Q: The target is acyl carrier protein from Bacillus: MTNVTGTKFTYEQVQDVIITVIKEEASVDEVALDATLQDLDVDSLLFAEIMIVLQDEFDQELEVEEHLNPKESKPTVNDMVKAVYTCLQV

The starting binder is a nanobody, numbered sequentially along its chain: EVQLVESGGRLVRTGGSLRLSCAASGRTSRLSKTGWFRQAPGKEREVVAAIKLYTGSTWHADFVKGRFTISRDNAKNTVYLQMNSLKPEDTAVYYCAASDRRDRNRIYVYWGQGTQVTVSS

A model of the two together, with the target as the first chain:
């Protein structure tokens, strides 16, 4: 793999990273895109830890609350992927 | 509890190529990034290249840009340094190092023992 300075991540790359990080941090074997974070036992503390890992990996702050649907009380993995991807397009 | 083992260092001629390997074992999910460092006799240790665990994003120092390439094999927990167009100035002990993602300063805390690269005229 060569130098990737300034190259934008594709949606699929972002999705794969997030799924992998959730599996590792939440100690789960499978992560469905339509699973809620609650379904995966991701509480607010674990969510914050996952976001710290993702921010380090992508080298930027990821203010995902700005991009989540304000009417949803239980975000899914897919909602998280969309929010992170949107942050990375800025 | 993370062990890093370098291999691949040897004597090569100017203009030659060499690939170094860094095999990681233990609790490798704790790693944030892995990098290559080098230290020539009488000089301070310097960072050569680094790669992120999950994204695979890479960074290379200017003095090796275009000649050295860091890469990662997802299946083997192994990071490589491909070194091309080698010069006598590249002669050094090369170290693999990795940071722990729980370390807020992101400093390199795990170190291999080093592998000697010697580039002859």
């Amino acid at each position: 793999m060569t130098n990737v300075t300034g190259t934008k991540f594709t949606y699929e790359q972002v999705q794969d990273v997030i799924i992998t990080v959730i599996k590792e941090e939440a100690s789960v074997d499978e992560v469905a895109l339509d699973a809620t974070l609650q379904d995966l036992d991701v509480d607010s503390l674990l969510f914050a830890e996952i976001m710290i890992v993702l921010q380090d990996e992508f080298d930027q702050e990821l203010e995902v609350e700005e991009h989540l649907n304000p009417k949803e009380s239980k975000p899914t993995v897919n909602d998280m992927v969309k929010a992170v991807y949107t942050c990375l397009q800025v | 509890e993370v062990q890093l083992v370098e291999s691949g260092g040897r004597l090569v001629r100017t203009g030659g190529s060499l690939r170094l390997s860094c095999a990681a074992s233990g609790r490798t999910s704790r790693l944030s990034k892995t990098g290559w460092f080098r230290q020539a006799p009488g000089k301070e240790r310097e960072v050569v290249a680094a790669i992120k665990l999950y994204t695979g994003s890479t960074w290379h120092a200017d003095f090796v840009k275009g000649r050295f390439t860091i890469s990662r094999d997802n299946a083997k927990n192994t990071v490589y340094l491909q070194m091309n167009s080698l010069k006598p100035e590249d002669t050094a002990v090369y170290y693999c190092a990795a940071s722990d993602r729980r370390d807020r300063n992101r400093i390199y805390v795990y170190w291999g023992q080093g592998t000697q690269v010697t580039v002859s005229s």

A: All structures and binding outcomes here are computed predictions, not measurements.

Q: What does Y54L+T58M do to the nanobody?

A: It ranks about the same, so the start remains the running best. In CDR2, Tyr54 rests against target Thr20, Val21, Val53 and Glu57; the smaller leucine gives up both valines and reaches target Val17. Met58 makes no steady contact. The pose shifts, and binder Thr55 loses its hydrogen bonds to target Glu57 while binder Ser32 gains one.

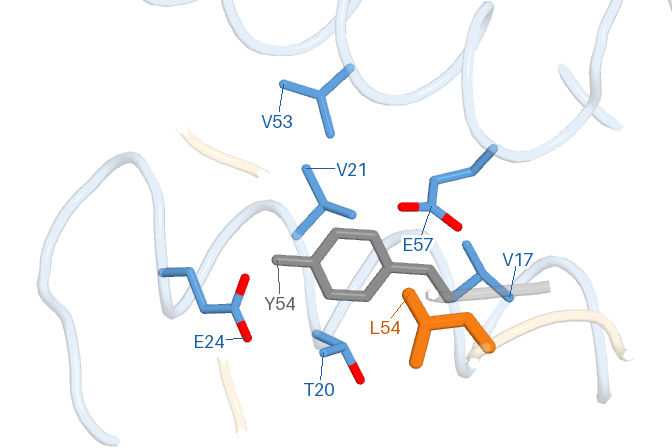
Y54L is shown with the old side chain gray, the new one orange, and target residues including Val17, Thr20 and Glu57 blue. In every panel, a dashed line is a polar contact in that particular model; a bond that most other predictions lack is treated as absent in the text.

Q: And T55S+T58M?

A: This mutant is predicted to bind worse and has no reliable pose. Serine lacks the methyl group of Thr55, which sits against target Phe9, Val17, Glu57 and Phe58, but neither edit can be blamed individually.

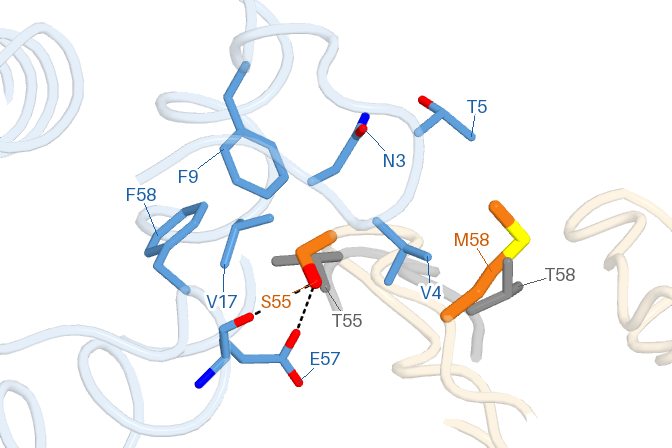
T55S+T58M is shown with target Val4, Phe9 and Glu57.

Q: What about L53M+Y54R+T55S?

A: It ranks worse. All three original residues hydrogen-bond to target Glu57 through their backbones. Arginine may suit the largely nonpolar surroundings of Tyr54 poorly, though the mutant's placement is too uncertain to tell.

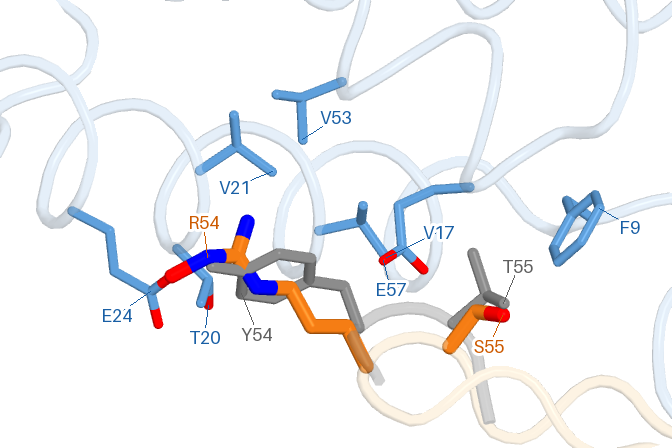
Y54R+T55S appears with target Val17, Val21 and Glu57.

Q: How does Y54N+G56A+R101W fare?

A: It is computed to be unfavorable, with no dependable pose. It removes the Tyr54 ring and the charge that pairs CDR3's Arg101 with target Glu25, and either loss could matter.

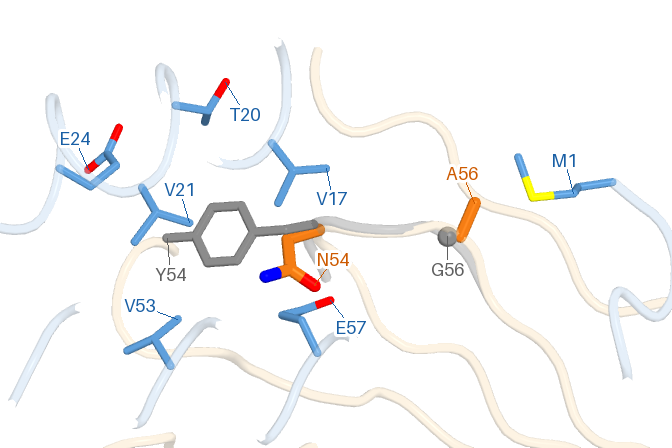
Y54N+G56A is overlaid on the earlier pose, with target Thr20, Val21 and Glu57.

Q: And K52N+T55Y+R106K?

A: Affinity is expected to fall. Binder Lys52 and Arg106 form salt bridges with target Asp59 and Asp56, respectively. Asparagine is uncharged, lysine is shorter than arginine, and tyrosine may crowd position 55, but the new contacts cannot be trusted.

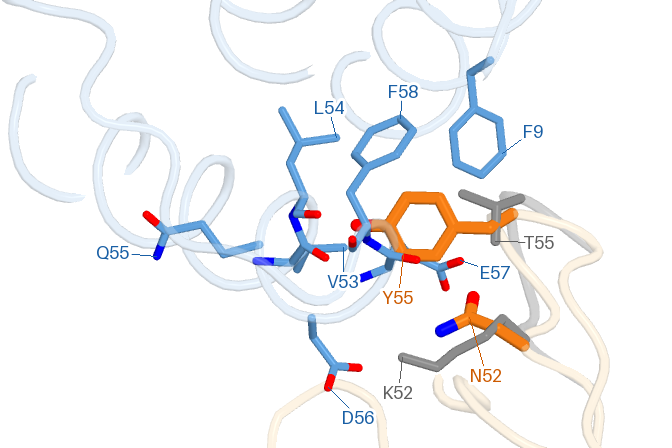
K52N+T55Y is overlaid on the earlier pose, with target Asp56, Glu57 and Phe58.

Q: What happens with S32G+R102Y?

A: The modelled interface improves, making this the running best. Binder Arg102 has no steady partner, whereas Tyr102 hydrogen-bonds to target Glu25 and lies against target Ile52. That plausibly outweighs the lost hydrogen bond from binder Ser32 to target Asp56, although the edits are not separated.

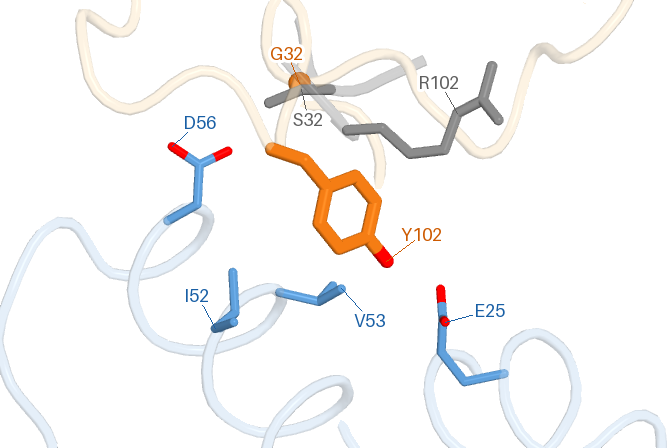
S32G+R102Y is shown with target Glu25, Ile52 and Asp56.

Q: What about T58M alone?

A: It ranks better and is carried forward. Threonine only grazes target Val4, while the longer methionine also brushes Asn3 and Thr5. Binder Arg106 trades packing on target Asp56 for a salt bridge with Asp59. These small changes do not clearly explain the gain.

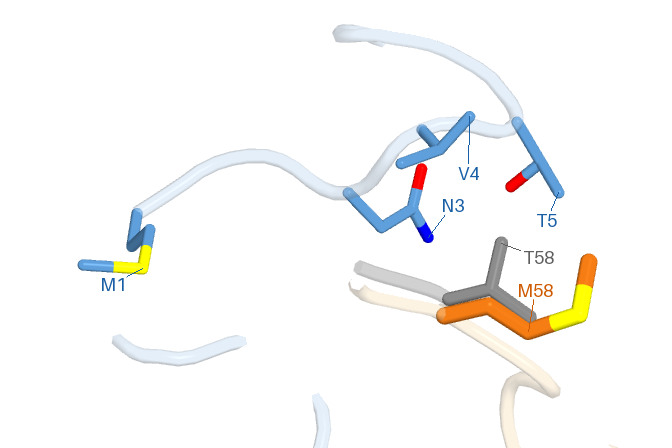
T58M appears with target Asn3, Val4 and Thr5.

Q: And T55H+R106I?

A: This mutant is predicted to bind far worse and cannot be placed with confidence. Isoleucine cannot keep the salt bridge to target Asp59, and histidine may be too bulky for Thr55's place beside target Phe9 and Phe58.

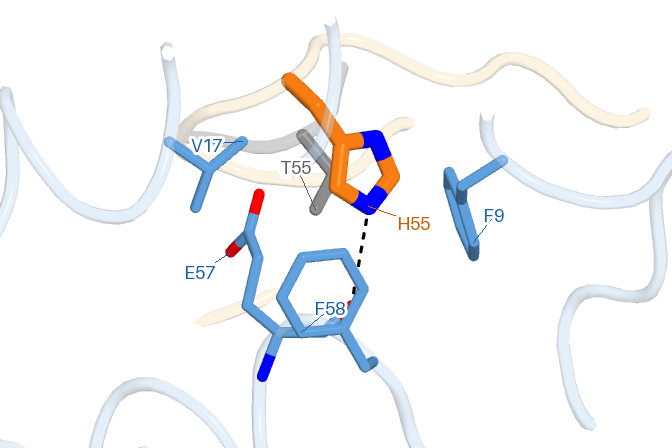
T55H is shown with target Phe9, Glu57 and Phe58.

Q: How does L53R+T55S+R104P compare?

A: The modelled interface deteriorates. Arg53 gains a salt bridge to target Glu24 but loses the backbone bond to Glu57. Ser55 keeps its hydrogen bonds without threonine's packing, and Pro104 loses a glancing contact with target Glu61. Lost packing or a proline-constrained CDR3 could be responsible.

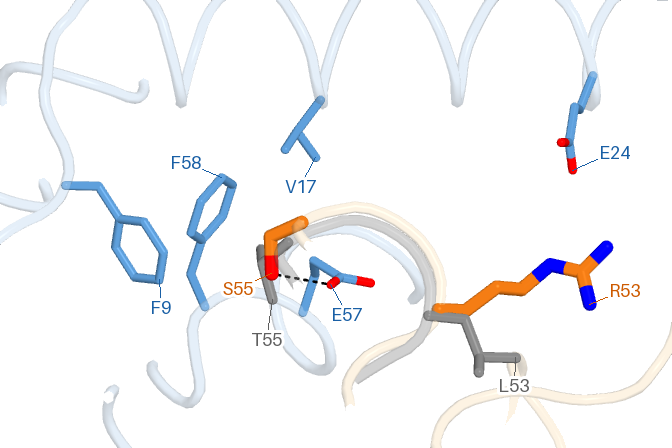
L53R+T55S appears with target Phe9, Glu24 and Glu57.

Q: What about S57N+W59N+R101L?

A: It ranks worse. Asn57 gains packing against target Asn3 and Phe9, while Asn59 loses a faint contact with target Val4. Leu101 still meets target Val53 but lacks the salt bridges that Arg101 makes to target Asp56 and Glu57 in the running best, a likely cost on this acidic surface.

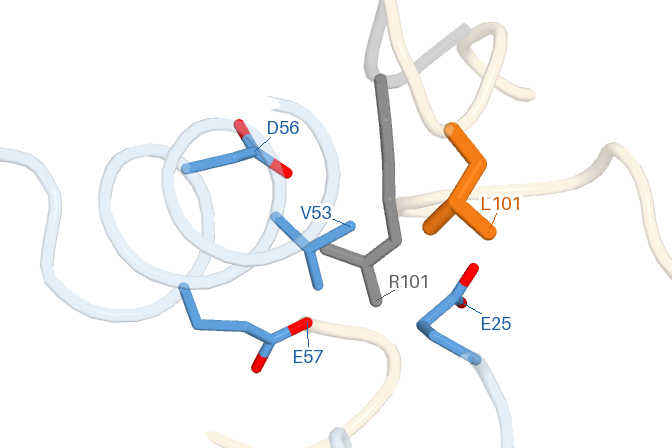
R101L is shown with target Val53, Asp56 and Glu57.

Q: And Y54A+S57T?

A: The pair is computed to be strongly unfavorable, leaving no credible pose. Ser57 only skims the target, whereas Tyr54 covers a patch including target Thr20, Val21 and Val53. Alanine is probably too small to replace it.

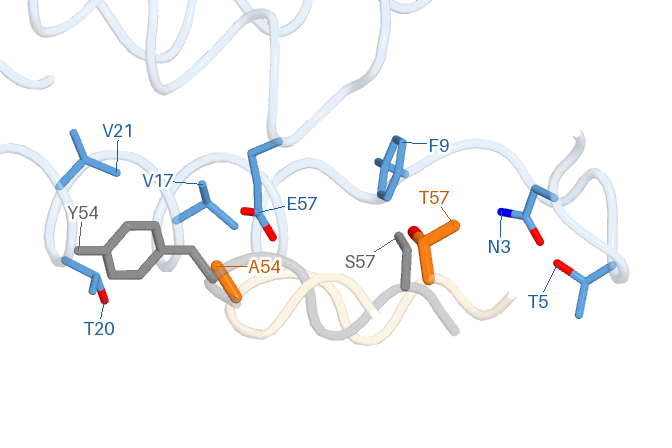
Y54A+S57T appears with target Phe9, Thr20 and Val21.

Q: What does L53R do alone?

A: Its ranking is essentially unchanged, so it is not kept. Arg53 pairs with target Glu24 and retains its backbone bond to Glu57. Binder Arg101 switches its salt bridges from target Asp56 and Glu57 to Glu24 and Glu25, suggesting an exchange of partners with little net benefit.

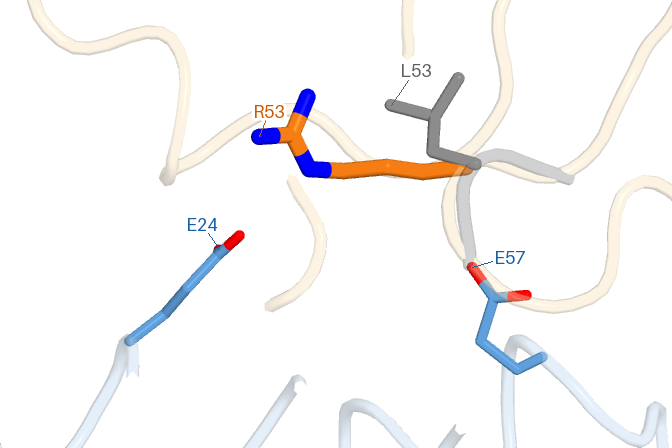
L53R is shown with target Glu24 and Glu57.

Q: And L53R+Y54L+S57I?

A: This mutant is predicted to bind far better and becomes the running best. Arg53 pairs with target Glu24, Leu54 fits against target Val17, Thr20 and Glu57, and Ile57 packs against target Phe9 and Phe58, where serine offered little. Binder Lys52 loses its bridge to target Asp59.

Covering aromatic rings with a branched, nonpolar side chain is an appealing explanation, since L53R alone and Y54L with T58M are neutral. Still, S57I is never isolated, and the edits may cooperate.

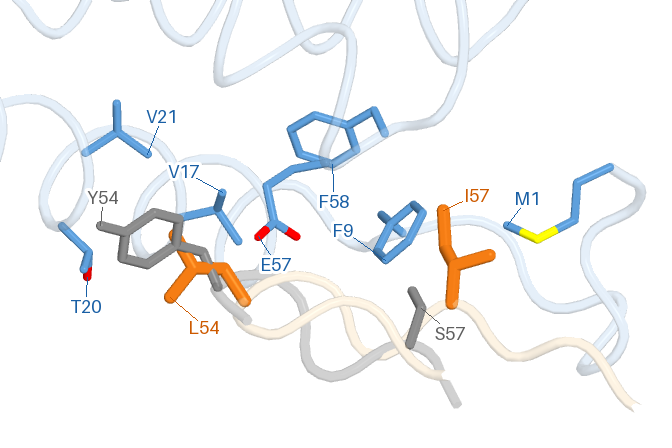
Y54L+S57I appears with target Phe9, Val17, Thr20 and Phe58.

Q: How does T34V+T55S fare?

A: It ranks far worse. Ser55 lacks threonine's packing against target Phe9 and Phe58, and binder Leu54 loses its contact with target Val17 and its backbone bond to Glu57. Position 34 has no steady target contact before or after, so any effect there is presumably indirect.

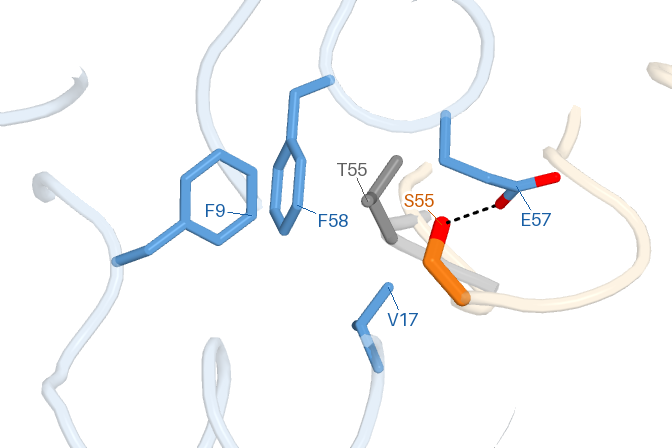
T55S is shown with target Phe9, Val17 and Phe58.

Q: What about R30I+T34V+V109G?

A: The modelled interface deteriorates sharply. None of these positions steadily touches the target, yet the pose shifts, binder Lys52 swaps its salt bridge from target Asp56 to Asp59, and binder Leu54 moves from target Val17 to Val21. The edits may alter how the loops are supported.

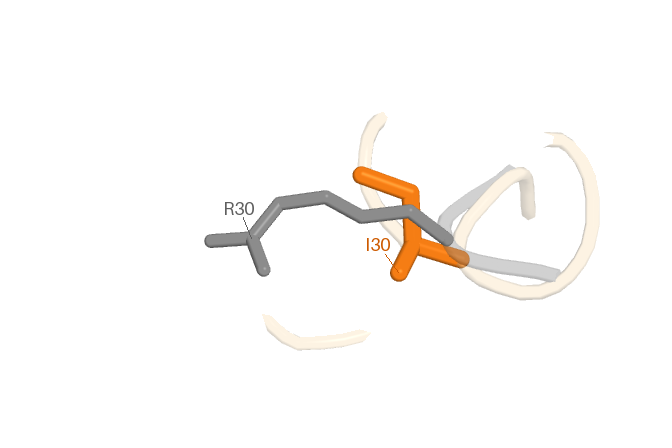
R30I is shown with the old binder overlaid on the new pose and no target residue close enough to draw.

Q: And T55N+M58V?

A: A large drop in affinity is expected, and the pose is unresolved. Asparagine may fail to reproduce Thr55's snug packing and hydrogen bonds at target Glu57, while valine may not reach target Val4 as Met58 does.

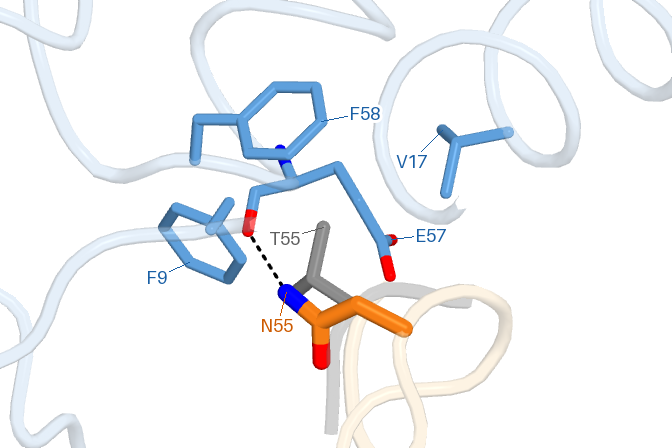
T55N appears with target Phe9, Glu57 and Phe58.

Q: What happens with I57D+R106Y?

A: It is computed to be highly unfavorable. Asp57 gains a salt bridge to target Lys8 but gives up the packing on Phe9 and Phe58. Tyr106 replaces a salt bridge to target Asp56 with a hydrogen bond to Asp59. The new polar contacts apparently cannot make up for those losses.

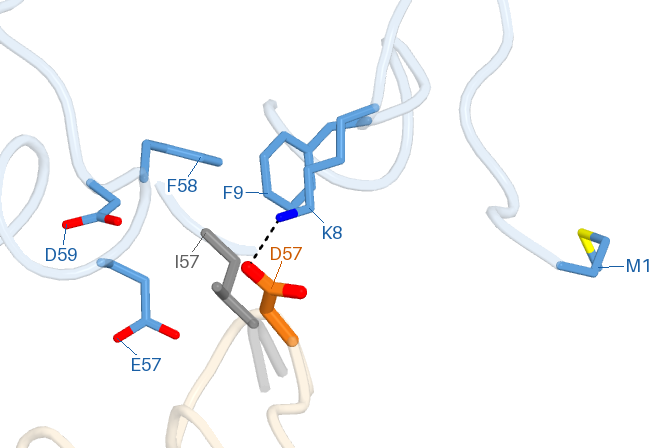
I57D is shown with target Lys8, Phe9 and Phe58.

Q: And L31I+K33E+T55S?

A: It ranks better and becomes the running best. Ser55 loses target Val17 but keeps the packing on Phe9 and Phe58 and the hydrogen bonds to Glu57. CDR1 positions 31 and 33 have no steady target contact before or after, so the contacts do not explain the improvement.

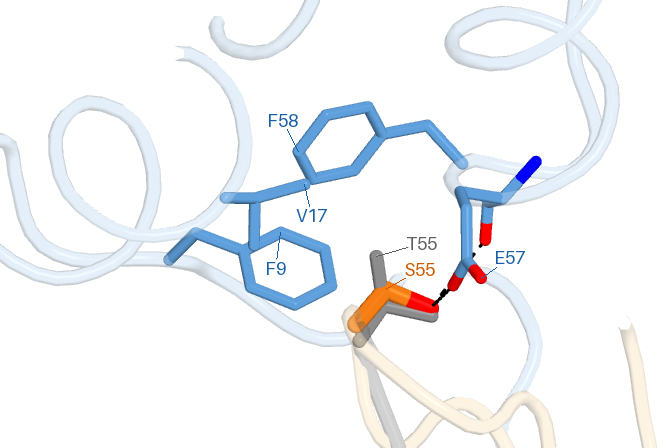
T55S appears with target Phe9, Val17, Glu57 and Phe58.

Q: Which design is best overall?

A: The one carrying L31I+S32G+K33E+L53R+Y54L+T55S+S57I+T58M+R102Y. It is predicted to bind far better than the start, with a confidently modelled interface.

Its sequence is: EVQLVESGGRLVRTGGSLRLSCAASGRTSRIGETGWFRQAPGKEREVVAAIKRLSGIMWHADFVKGRFTISRDNAKNTVYLQMNSLKPEDTAVYYCAASDRYDRNRIYVYWGQGTQVTVSS

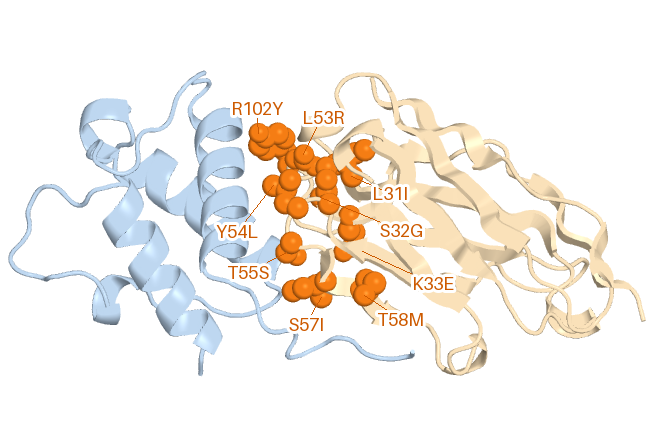
The final complex is shown with the target pale blue, the binder pale orange, and side chains that differ from the start as orange spheres.

Q: What does this target want from a binder?

A: The predictions favor a CDR2 that hydrogen-bonds to target Glu57 and covers the nonpolar surface beside it. That means leucine at binder position 54 against target Val17 and Thr20, isoleucine at 57 against target Phe9 and Phe58, and a small hydroxyl side chain at 55. Tyrosine also serves at 54 in earlier designs, and serine at 55 accompanies a gain in only one combination.

Around this core, they favor positive charges facing the target's acids: binder Lys52 and Arg106 at Asp56, Arg53 at Glu24, and Arg101 at Glu24 and Glu25. Binder Tyr102 adds a hydrogen bond to target Glu25, and methionine is preferred to threonine at binder position 58.

They disfavor mutants with larger residues at 55, tiny or strongly polar ones at 54, aspartate at 57, or lost positive charge at 52, 101 or 106, though all of these come with other edits. Positions away from the interface also deserve care, since both mutants containing T34V rank far worse.